Client: The target is a bacterial morphogenetic protein.

Its sequence: MKERPILFNGAMVRAVLAGTKTQTRRIFKAKNGGVWPNERDLPGMRQILRNCSYGQPGDRLWVRETFAEGIHQMADVNHWAYAADRFGEQQRLGDLWKPSIHMPRAASRLTLEVTGVRVERLQDISEADAQAEGAMPLDPCDHARRSCAEIGCSGPQDYRGGFKALWESINGPGSWEANPWLWVVEFKKTAQGASA

The starting minibinder: SEEFEKFIKDALKLAENFSPEVREKAKKFIDQYYYLLEKYDDLEPDEIRELEHVLIMNLRYLFLEARKEGKGNVSKETINKFFDKALAGYLQ

A model of the two together, with the target as the first chain:
Amino acid sequence: MKERPILFNGAMVRAVLAGTKTQTRRIFKAKNGGVWPNERDLPGMRQILRNCSYGQPGDRLWVRETFAEGIHQMADVNHWAYAADRFGEQQRLGDLWKPSIHMPRAASRLTLEVTGVRVERLQDISEADAQAEGAMPLDPCDHARRSCAEIGCSGPQDYRGGFKALWESINGPGSWEANPWLWVVEFKKTAQGASA
Amino acid sequence: SEEFEKFIKDALKLAENFSPEVREKAKKFIDQYYYLLEKYDDLEPDEIRELEHVLIMNLRYLFLEARKEGKGNVSKETINKFFDKALAGYLQ
């Protein structure tokens, strides 16, 4: 079992804490001279999967997120604050926000167990996978309080549309149409709070 | 991005309403943002968005604190309106 860091933004962290995000997608880039995904090249696909930099099923990912040191430093105890929790209330912190890439392991409150890794084209994402990314539906149906199937509504739970909007908000206009190869990492939460 | 460059220009213009010390702190936050972009030349787009978000939040904090300390001639409402608009692009 190996443990590696992963950077999540505040929305991703909130979705994991809420239990709605169990997958994350990251752009695939072949190393110099490396193999690109080809569904007709099973040995190449197996080699790609063996070399996943996010790990293998059973490995762990510790989440790094935007953070700050808390205000109770007189007790010689580091209290961590997280920007994901401070939505709309950030002015109460006395410390400056720090980027996730500088977060020490001791400040991480989320550890994920990898349950699967694969490569997919961006546009092949299913409705179920878009929901597992933690995306909100683009046009949530006003039947959200009831089962759409029970009242004869077939949608519009457009999670793919919601995920497309999220993807382009991060990666820019036209990034959906580029349809790149992605790592898809499936995971579950194991623990919350700072690691002991 | 070109849109974030406009934000930086507008934030520096807003900073003109504050003391020289506050303006220098704002410039240091902006310089740190550019330094990190140069230092980490392989950042993914969502990591770049985080650096932008951190800069926005730290500038907002700087100006609101400076106003409370009497170091600026700008209303809290003006500061909040400016930064609420900027943060809307980063709320999801």
């Amino acid at each position: 079992m190996k443990e590696r860091p992963i950077l999540f933004n505040g929305a991703m962290v909130r979705a994991v804490l809420a239990g709605t995000k169990t997958q994350t997608r990251r752009i695939f880039k072949a190393k110099n001279g490396g193999v690109w995904p080809n569904e007709r090249d099973l040995p190449g696909m197996r080699q790609i999967l063996r070399n996943c930099s996010y790990g293998q099923p059973g490995d762990r990912l510790w989440v790094r997120e935007t953070f700050a040191e808390g205000i109770h430093q007189m007790a010689d105890v580091n209290h961590w604050a997280y920007a994901a929790d401070r939505f709309g209330e950030q002015q109460r912190l006395g410390d400056l926000w720090k980027p996730s890439i500088h977060m020490p392991r001791a400040a991480s409150r989320l550890t994920l167990e990898v349950t699967g890794v694969r490569v997919e084209r961006l546009q092949d994402i299913s409705e179920a996978d878009a929901q597992a990314e933690g995306a909100m539906p683009l046009d949530p149906c006003d039947h959200a309080r009831r089962s759409c199937a029970e009242i004869g509504c077939s949608g519009p739970q457009d999670y793919r549309g919601g995920f497309k909007a999220l993807w382009e908000s991060i990666n820019g206009p036209g990034s959906w149409e580029a349809n790149p190869w992605l790592w898809v990492v499936e995971f579950k939460k194991t623990a919350q709070g700072a690691s002991a | 991005s070109e849109e974030f460059e406009k934000f930086i220009k507008d934030a520096l213009k807003l900073a003109e309403n504050f003391s020289p010390e506050v303006r220098e702190k704002a410039k240091k936050f902006i310089d740190q943002y550019y330094y990190l972009l140069e230092k980490y030349d392989d950042l993914e787009p969502d990591e770049i968005r985080e650096l932008e978000h951190v800069l926005i939040m730290n500038l907002r904090y700087l100006f609101l604190e400076a106003r409370k300390e009497g170091k600026g001639n700008v209303s809290k409402e003006t500061i909040n309106k400016f930064f609420d608009k900027a943060l809307a692009g980063y709320l999801q």

Consultant: All structures and binding effects here are computed, and would need experiments to confirm them.

Client: What does the first step, E50A/Q92H on the binder, do?

Consultant: It is predicted to diminish binding greatly. The binder's E50, in helix 3, hydrogen-bonds to target T66 and S100 and rests against P99, while its terminal Q92 only grazes target A11 and R14. The variant has no reliable bound structure. Alanine's side chain cannot make those bonds, a plausible cause, though the two mutations are not separated. The start remains the working design.

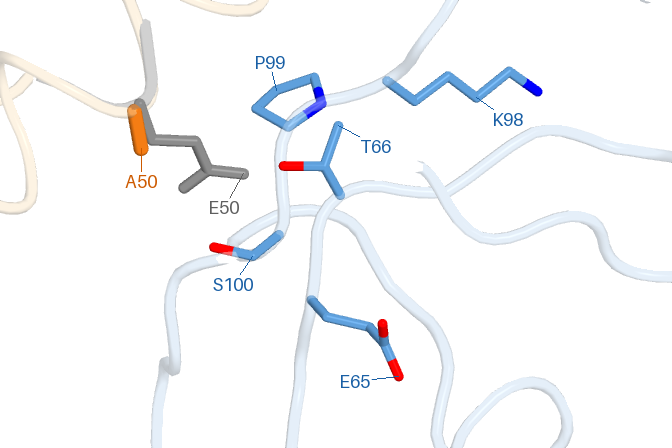
E50A overlaid on the earlier pose near target T66, P99 and S100, with the old side chain gray, the new one orange and target residues blue. Throughout, dashed lines are the polar contacts of just the one model drawn; some don't hold up in repeat predictions, and the text doesn't count them.

Client: And F29L/L91S?

Consultant: That variant is more likely to bind, by the model. Both positions actually lose contact: binder F29 in helix 2 leans on target L96, which leucine hardly reaches, and serine gives up loop residue L91's packing against target F87 and backbone hydrogen bond to R14. Elsewhere, binder R49 gains a hydrogen bond to the backbone of target S169. These contacts don't clearly explain the gain, and neither mutation can be credited alone. Both enter the working design.

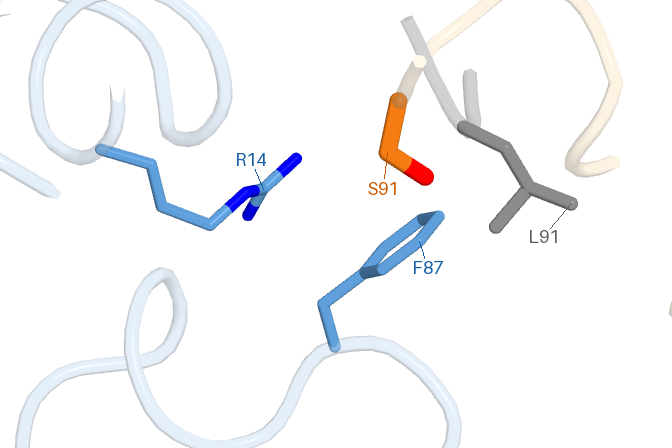
L91S beside target R14 and F87.

Client: What about M57L/N58K in helix 3?

Consultant: By the model, it is far less likely to bind. Binder M57 lies against target A83 and W97, while binder N58 touches target L96 and hydrogen-bonds to the W97 backbone. The variant cannot be placed with confidence. Branched leucine and long, charged lysine may fit this patch poorly, but either could be responsible.

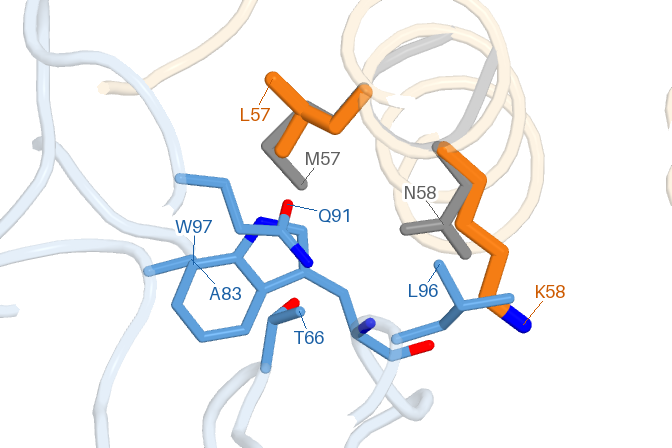
M57L/N58K overlaid on the earlier pose, with target A83, L96 and W97.

Client: How does V54D fare?

Consultant: This single mutation is predicted to diminish binding sharply. Binder V54, midway along helix 3, sits against target W97, and with aspartate no dependable pose emerges. Pressing a carboxylate against an aromatic ring probably strips it of water with little in return.

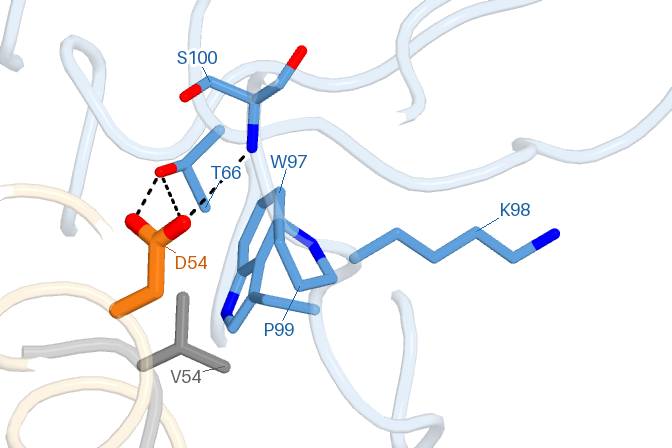
V54D among target T66, W97 and P99.

Client: What happens with S91N?

Consultant: It is predicted to boost binding, and joins the working design. The binder's serine only brushes target R14, whereas asparagine lightly touches N9, G10 and A11 as well. The longer polar side chain may suit this edge of the site, though such faint contacts make that explanation tentative.

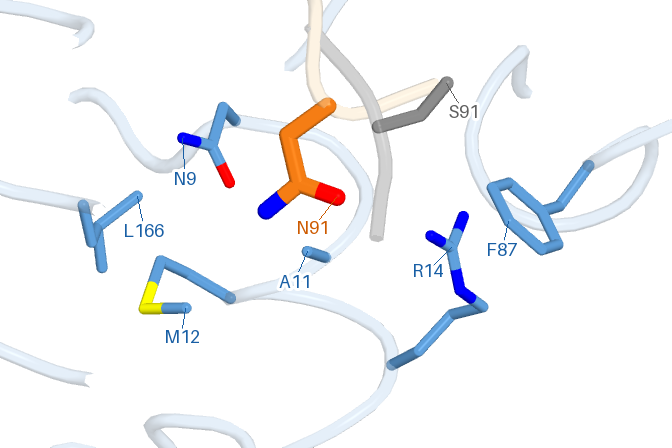
S91N near target N9, A11 and R14.

Client: And E50D, which keeps the charge?

Consultant: The model makes it less likely to bind. Aspartate retains the hydrogen bonds to target T66 and S100 but loses glutamate's packing against P99 and S100. Binder E47 picks up contact with target I101, apparently without compensating. Glutamate's extra methylene seems to matter, letting one side chain both bond and pack, so E50 stays.

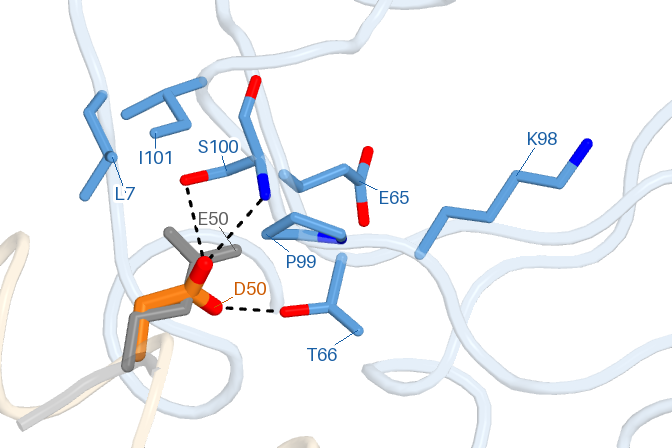
E50D with target T66, P99, S100 and I101.

Client: What does R60H do?

Consultant: Predicted binding is about the same. Binder R60, in helix 3, only skims target E89 and Q90, and histidine makes no lasting contact. There appears to be little to lose here, and the working design keeps arginine.

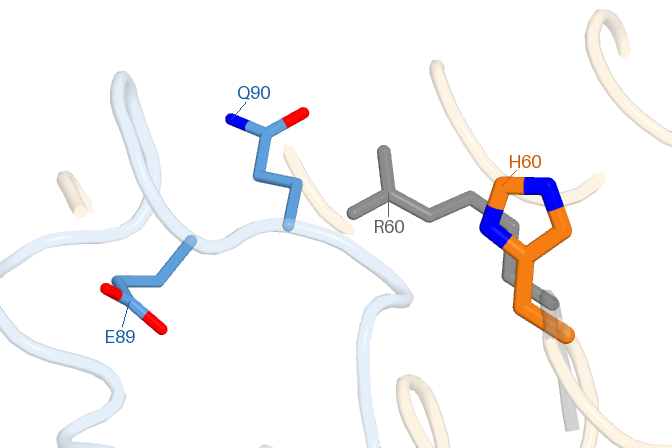
R60H near target E89 and Q90.

Client: And Q92L, at the binder's end?

Consultant: It leaves modelled binding essentially unchanged. Glutamine rests against target F87, while leucine lies against target N9 instead. Binder D46 also loses its salt bridge to target R26, and binder Y61 its contact with target Q91. The rearrangement brings no net advantage, so Q92 stays.

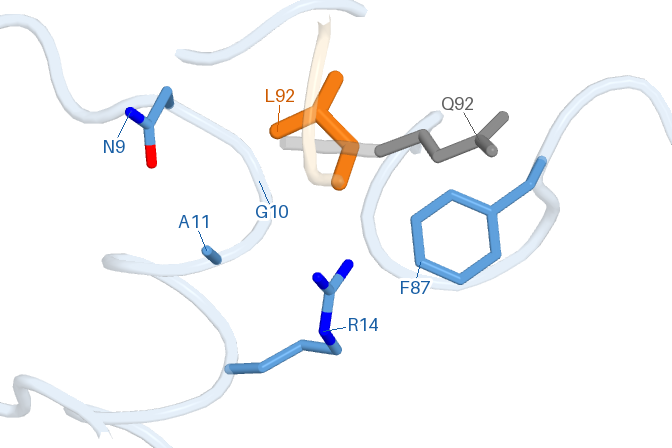
Q92L with target N9, R14 and F87.

Client: How about N58I/Q92E?

Consultant: This pair is much less likely to bind, by the model, and yields no trustworthy pose. Isoleucine's side chain cannot reproduce binder N58's hydrogen bond to the backbone of target W97, and glutamate adds a charge where binder Q92 meets target F87. Since position 92 tolerates leucine, I suspect N58I more, but this step doesn't isolate it.

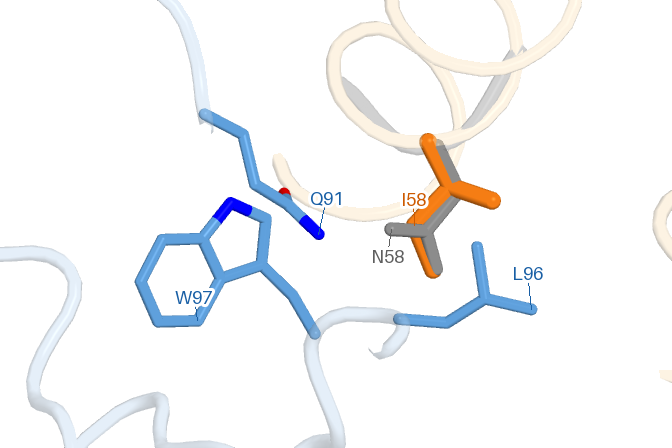
N58I overlaid on the earlier pose, beside target Q91, L96 and W97.

Client: What comes of D46L, early in helix 3?

Consultant: It is predicted to boost binding. Aspartate forms a salt bridge with target R26; leucine trades that for packing against target L7, N9, M12 and I170. Binder V54 also gains contact with target T66. The patch around position 46 is largely nonpolar, so covering it is probably worth more than the charge pair. L46 goes into the working design.

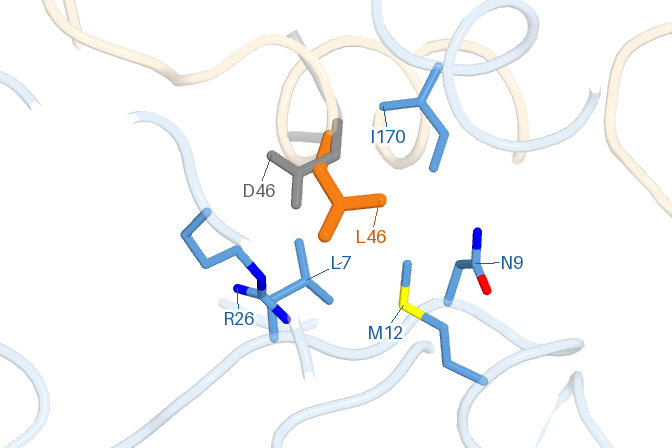
D46L among target L7, N9, M12, R26 and I170.

Client: And L46N at the same position?

Consultant: That makes the design less likely to bind, by the model. Leucine's close packing gives way to glancing contacts with target L7, R26 and I170. Asparagine is similar in size and also neutral, which suggests that nonpolar surface is what counts here. Leucine is retained.

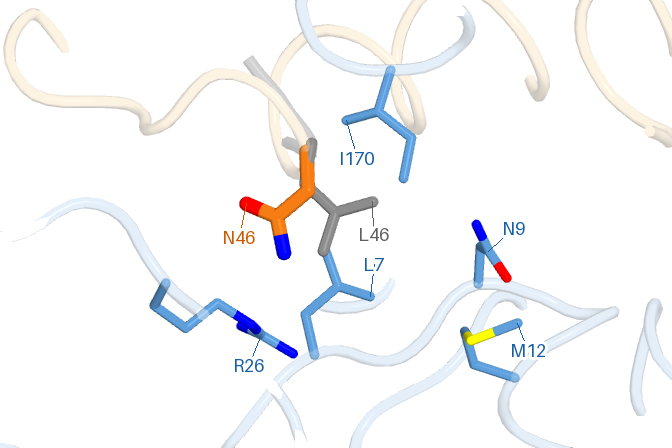
L46N with target L7, M12, R26 and I170.

Client: What about E50V?

Consultant: The prediction is greatly diminished binding. In the working design, E50 contacts target L7, P99 and S100, and hydrogen-bonds to T66 and to both the side chain and backbone of S100. With valine, the binder has no convincing placement. A short hydrocarbon presumably leaves those polar groups without a partner, which fits the milder loss with aspartate, where the bonds survive.

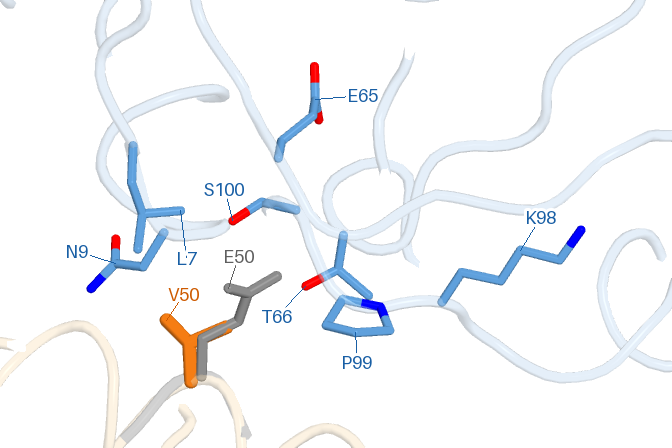
E50V overlaid on the earlier pose, near target L7, T66, P99 and S100.

Client: How does E47R/N58E turn out?

Consultant: It is far less likely to bind, by the model, and its pose is uncertain. E47R reverses the charge of a helix 3 residue lying against target L7. N58E removes the amide that bonds to the backbone of target W97, and a carboxylate cannot donate a hydrogen bond as an amide can. Either or both may be at fault.

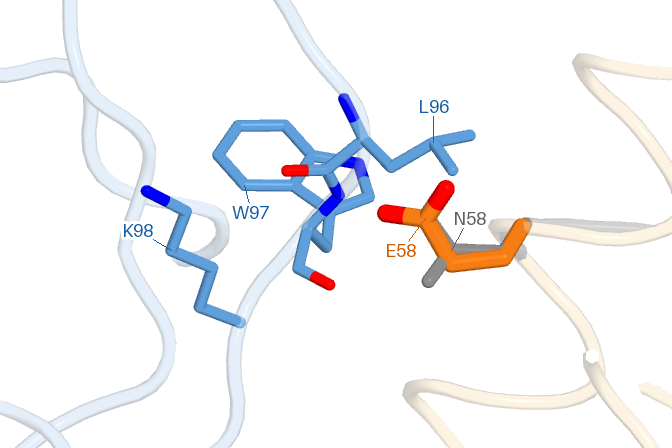
N58E overlaid on the earlier pose, with target L96, W97 and K98.

Client: And E47M/N58W, at those same positions?

Consultant: These are predicted to diminish binding severely. Methionine keeps the contact with target L7, while tryptophan meets target D95 and hydrogen-bonds to the backbones of G94 and W97. But the binder shifts: its V54 loses target T66 and W97, and its Y61 moves from target Q91 to D95. The bulky ring may push helix 3 out of place, although its effect isn't isolated. The working design is unchanged.

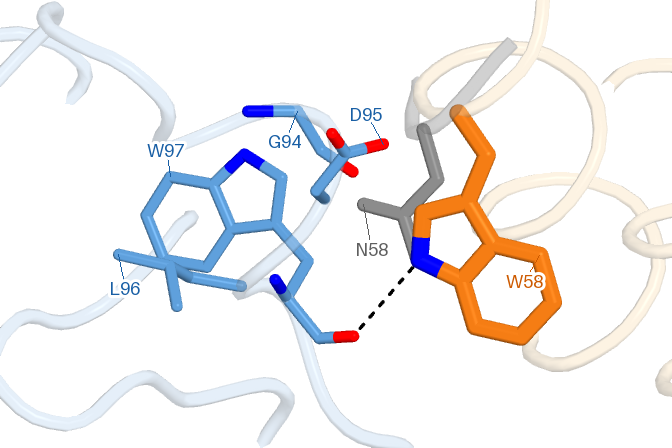
N58W beside target G94, D95, L96 and W97.

Client: What does Y40V/E47Y do?

Consultant: It is about as likely to bind as the working design, by the model. Binder loop residue Y40 rests on target I101; valine lets go, but the new Y47 reaches both I101 and L7. Binder D42 gains a salt bridge to target K29, and binder R49 moves its hydrogen bond from the backbone of target S169 to that of I170. Meanwhile, binder E50 and V54 lose packing against target L7 and T66, respectively. Gains and losses seem to cancel, and neither mutation is kept.

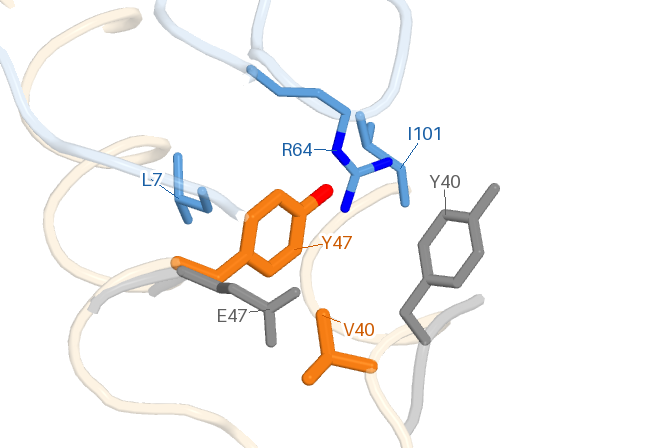
Y40V/E47Y with target L7, R64 and I101.

Client: Which design comes out best overall?

Consultant: The one carrying F29L/D46L/L91N, which by the model is far more likely to bind than the start and has a confidently predicted interface.

Its sequence: SEEFEKFIKDALKLAENFSPEVREKAKKLIDQYYYLLEKYDDLEPLEIRELEHVLIMNLRYLFLEARKEGKGNVSKETINKFFDKALAGYNQ

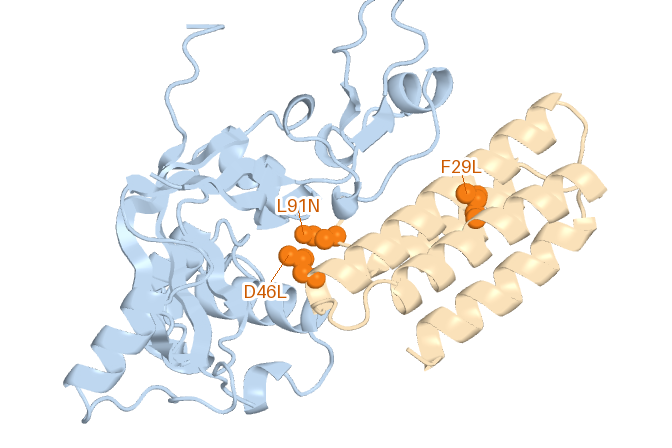
The whole final complex, with the target pale blue, the binder pale orange and the side chains that differ from the start as orange spheres.

Client: So what does this target want from a binder?

Consultant: The predictions favor an interface carried by the binder's helix 3. Position 46 does best with a nonpolar leucine against target L7, M12 and I170. Position 50 calls for glutamate, which bonds to target T66 and S100 while packing against P99. Position 54 suits a small hydrophobic side chain against target W97. At 58, they favor a compact asparagine bonding to the backbone of that same tryptophan, although every replacement comes paired with another mutation. Binder M57 and Y61 extend this surface across target W97, L96 and Q91.

Around the edges, the predictions prefer asparagine to serine at binder position 91, and tolerate R60H, Q92L and the combined Y40V/E47Y. They argue against small polar residues at 46, a shorter or nonpolar side chain at 50, a negative charge at 54, and giving up the asparagine at 58.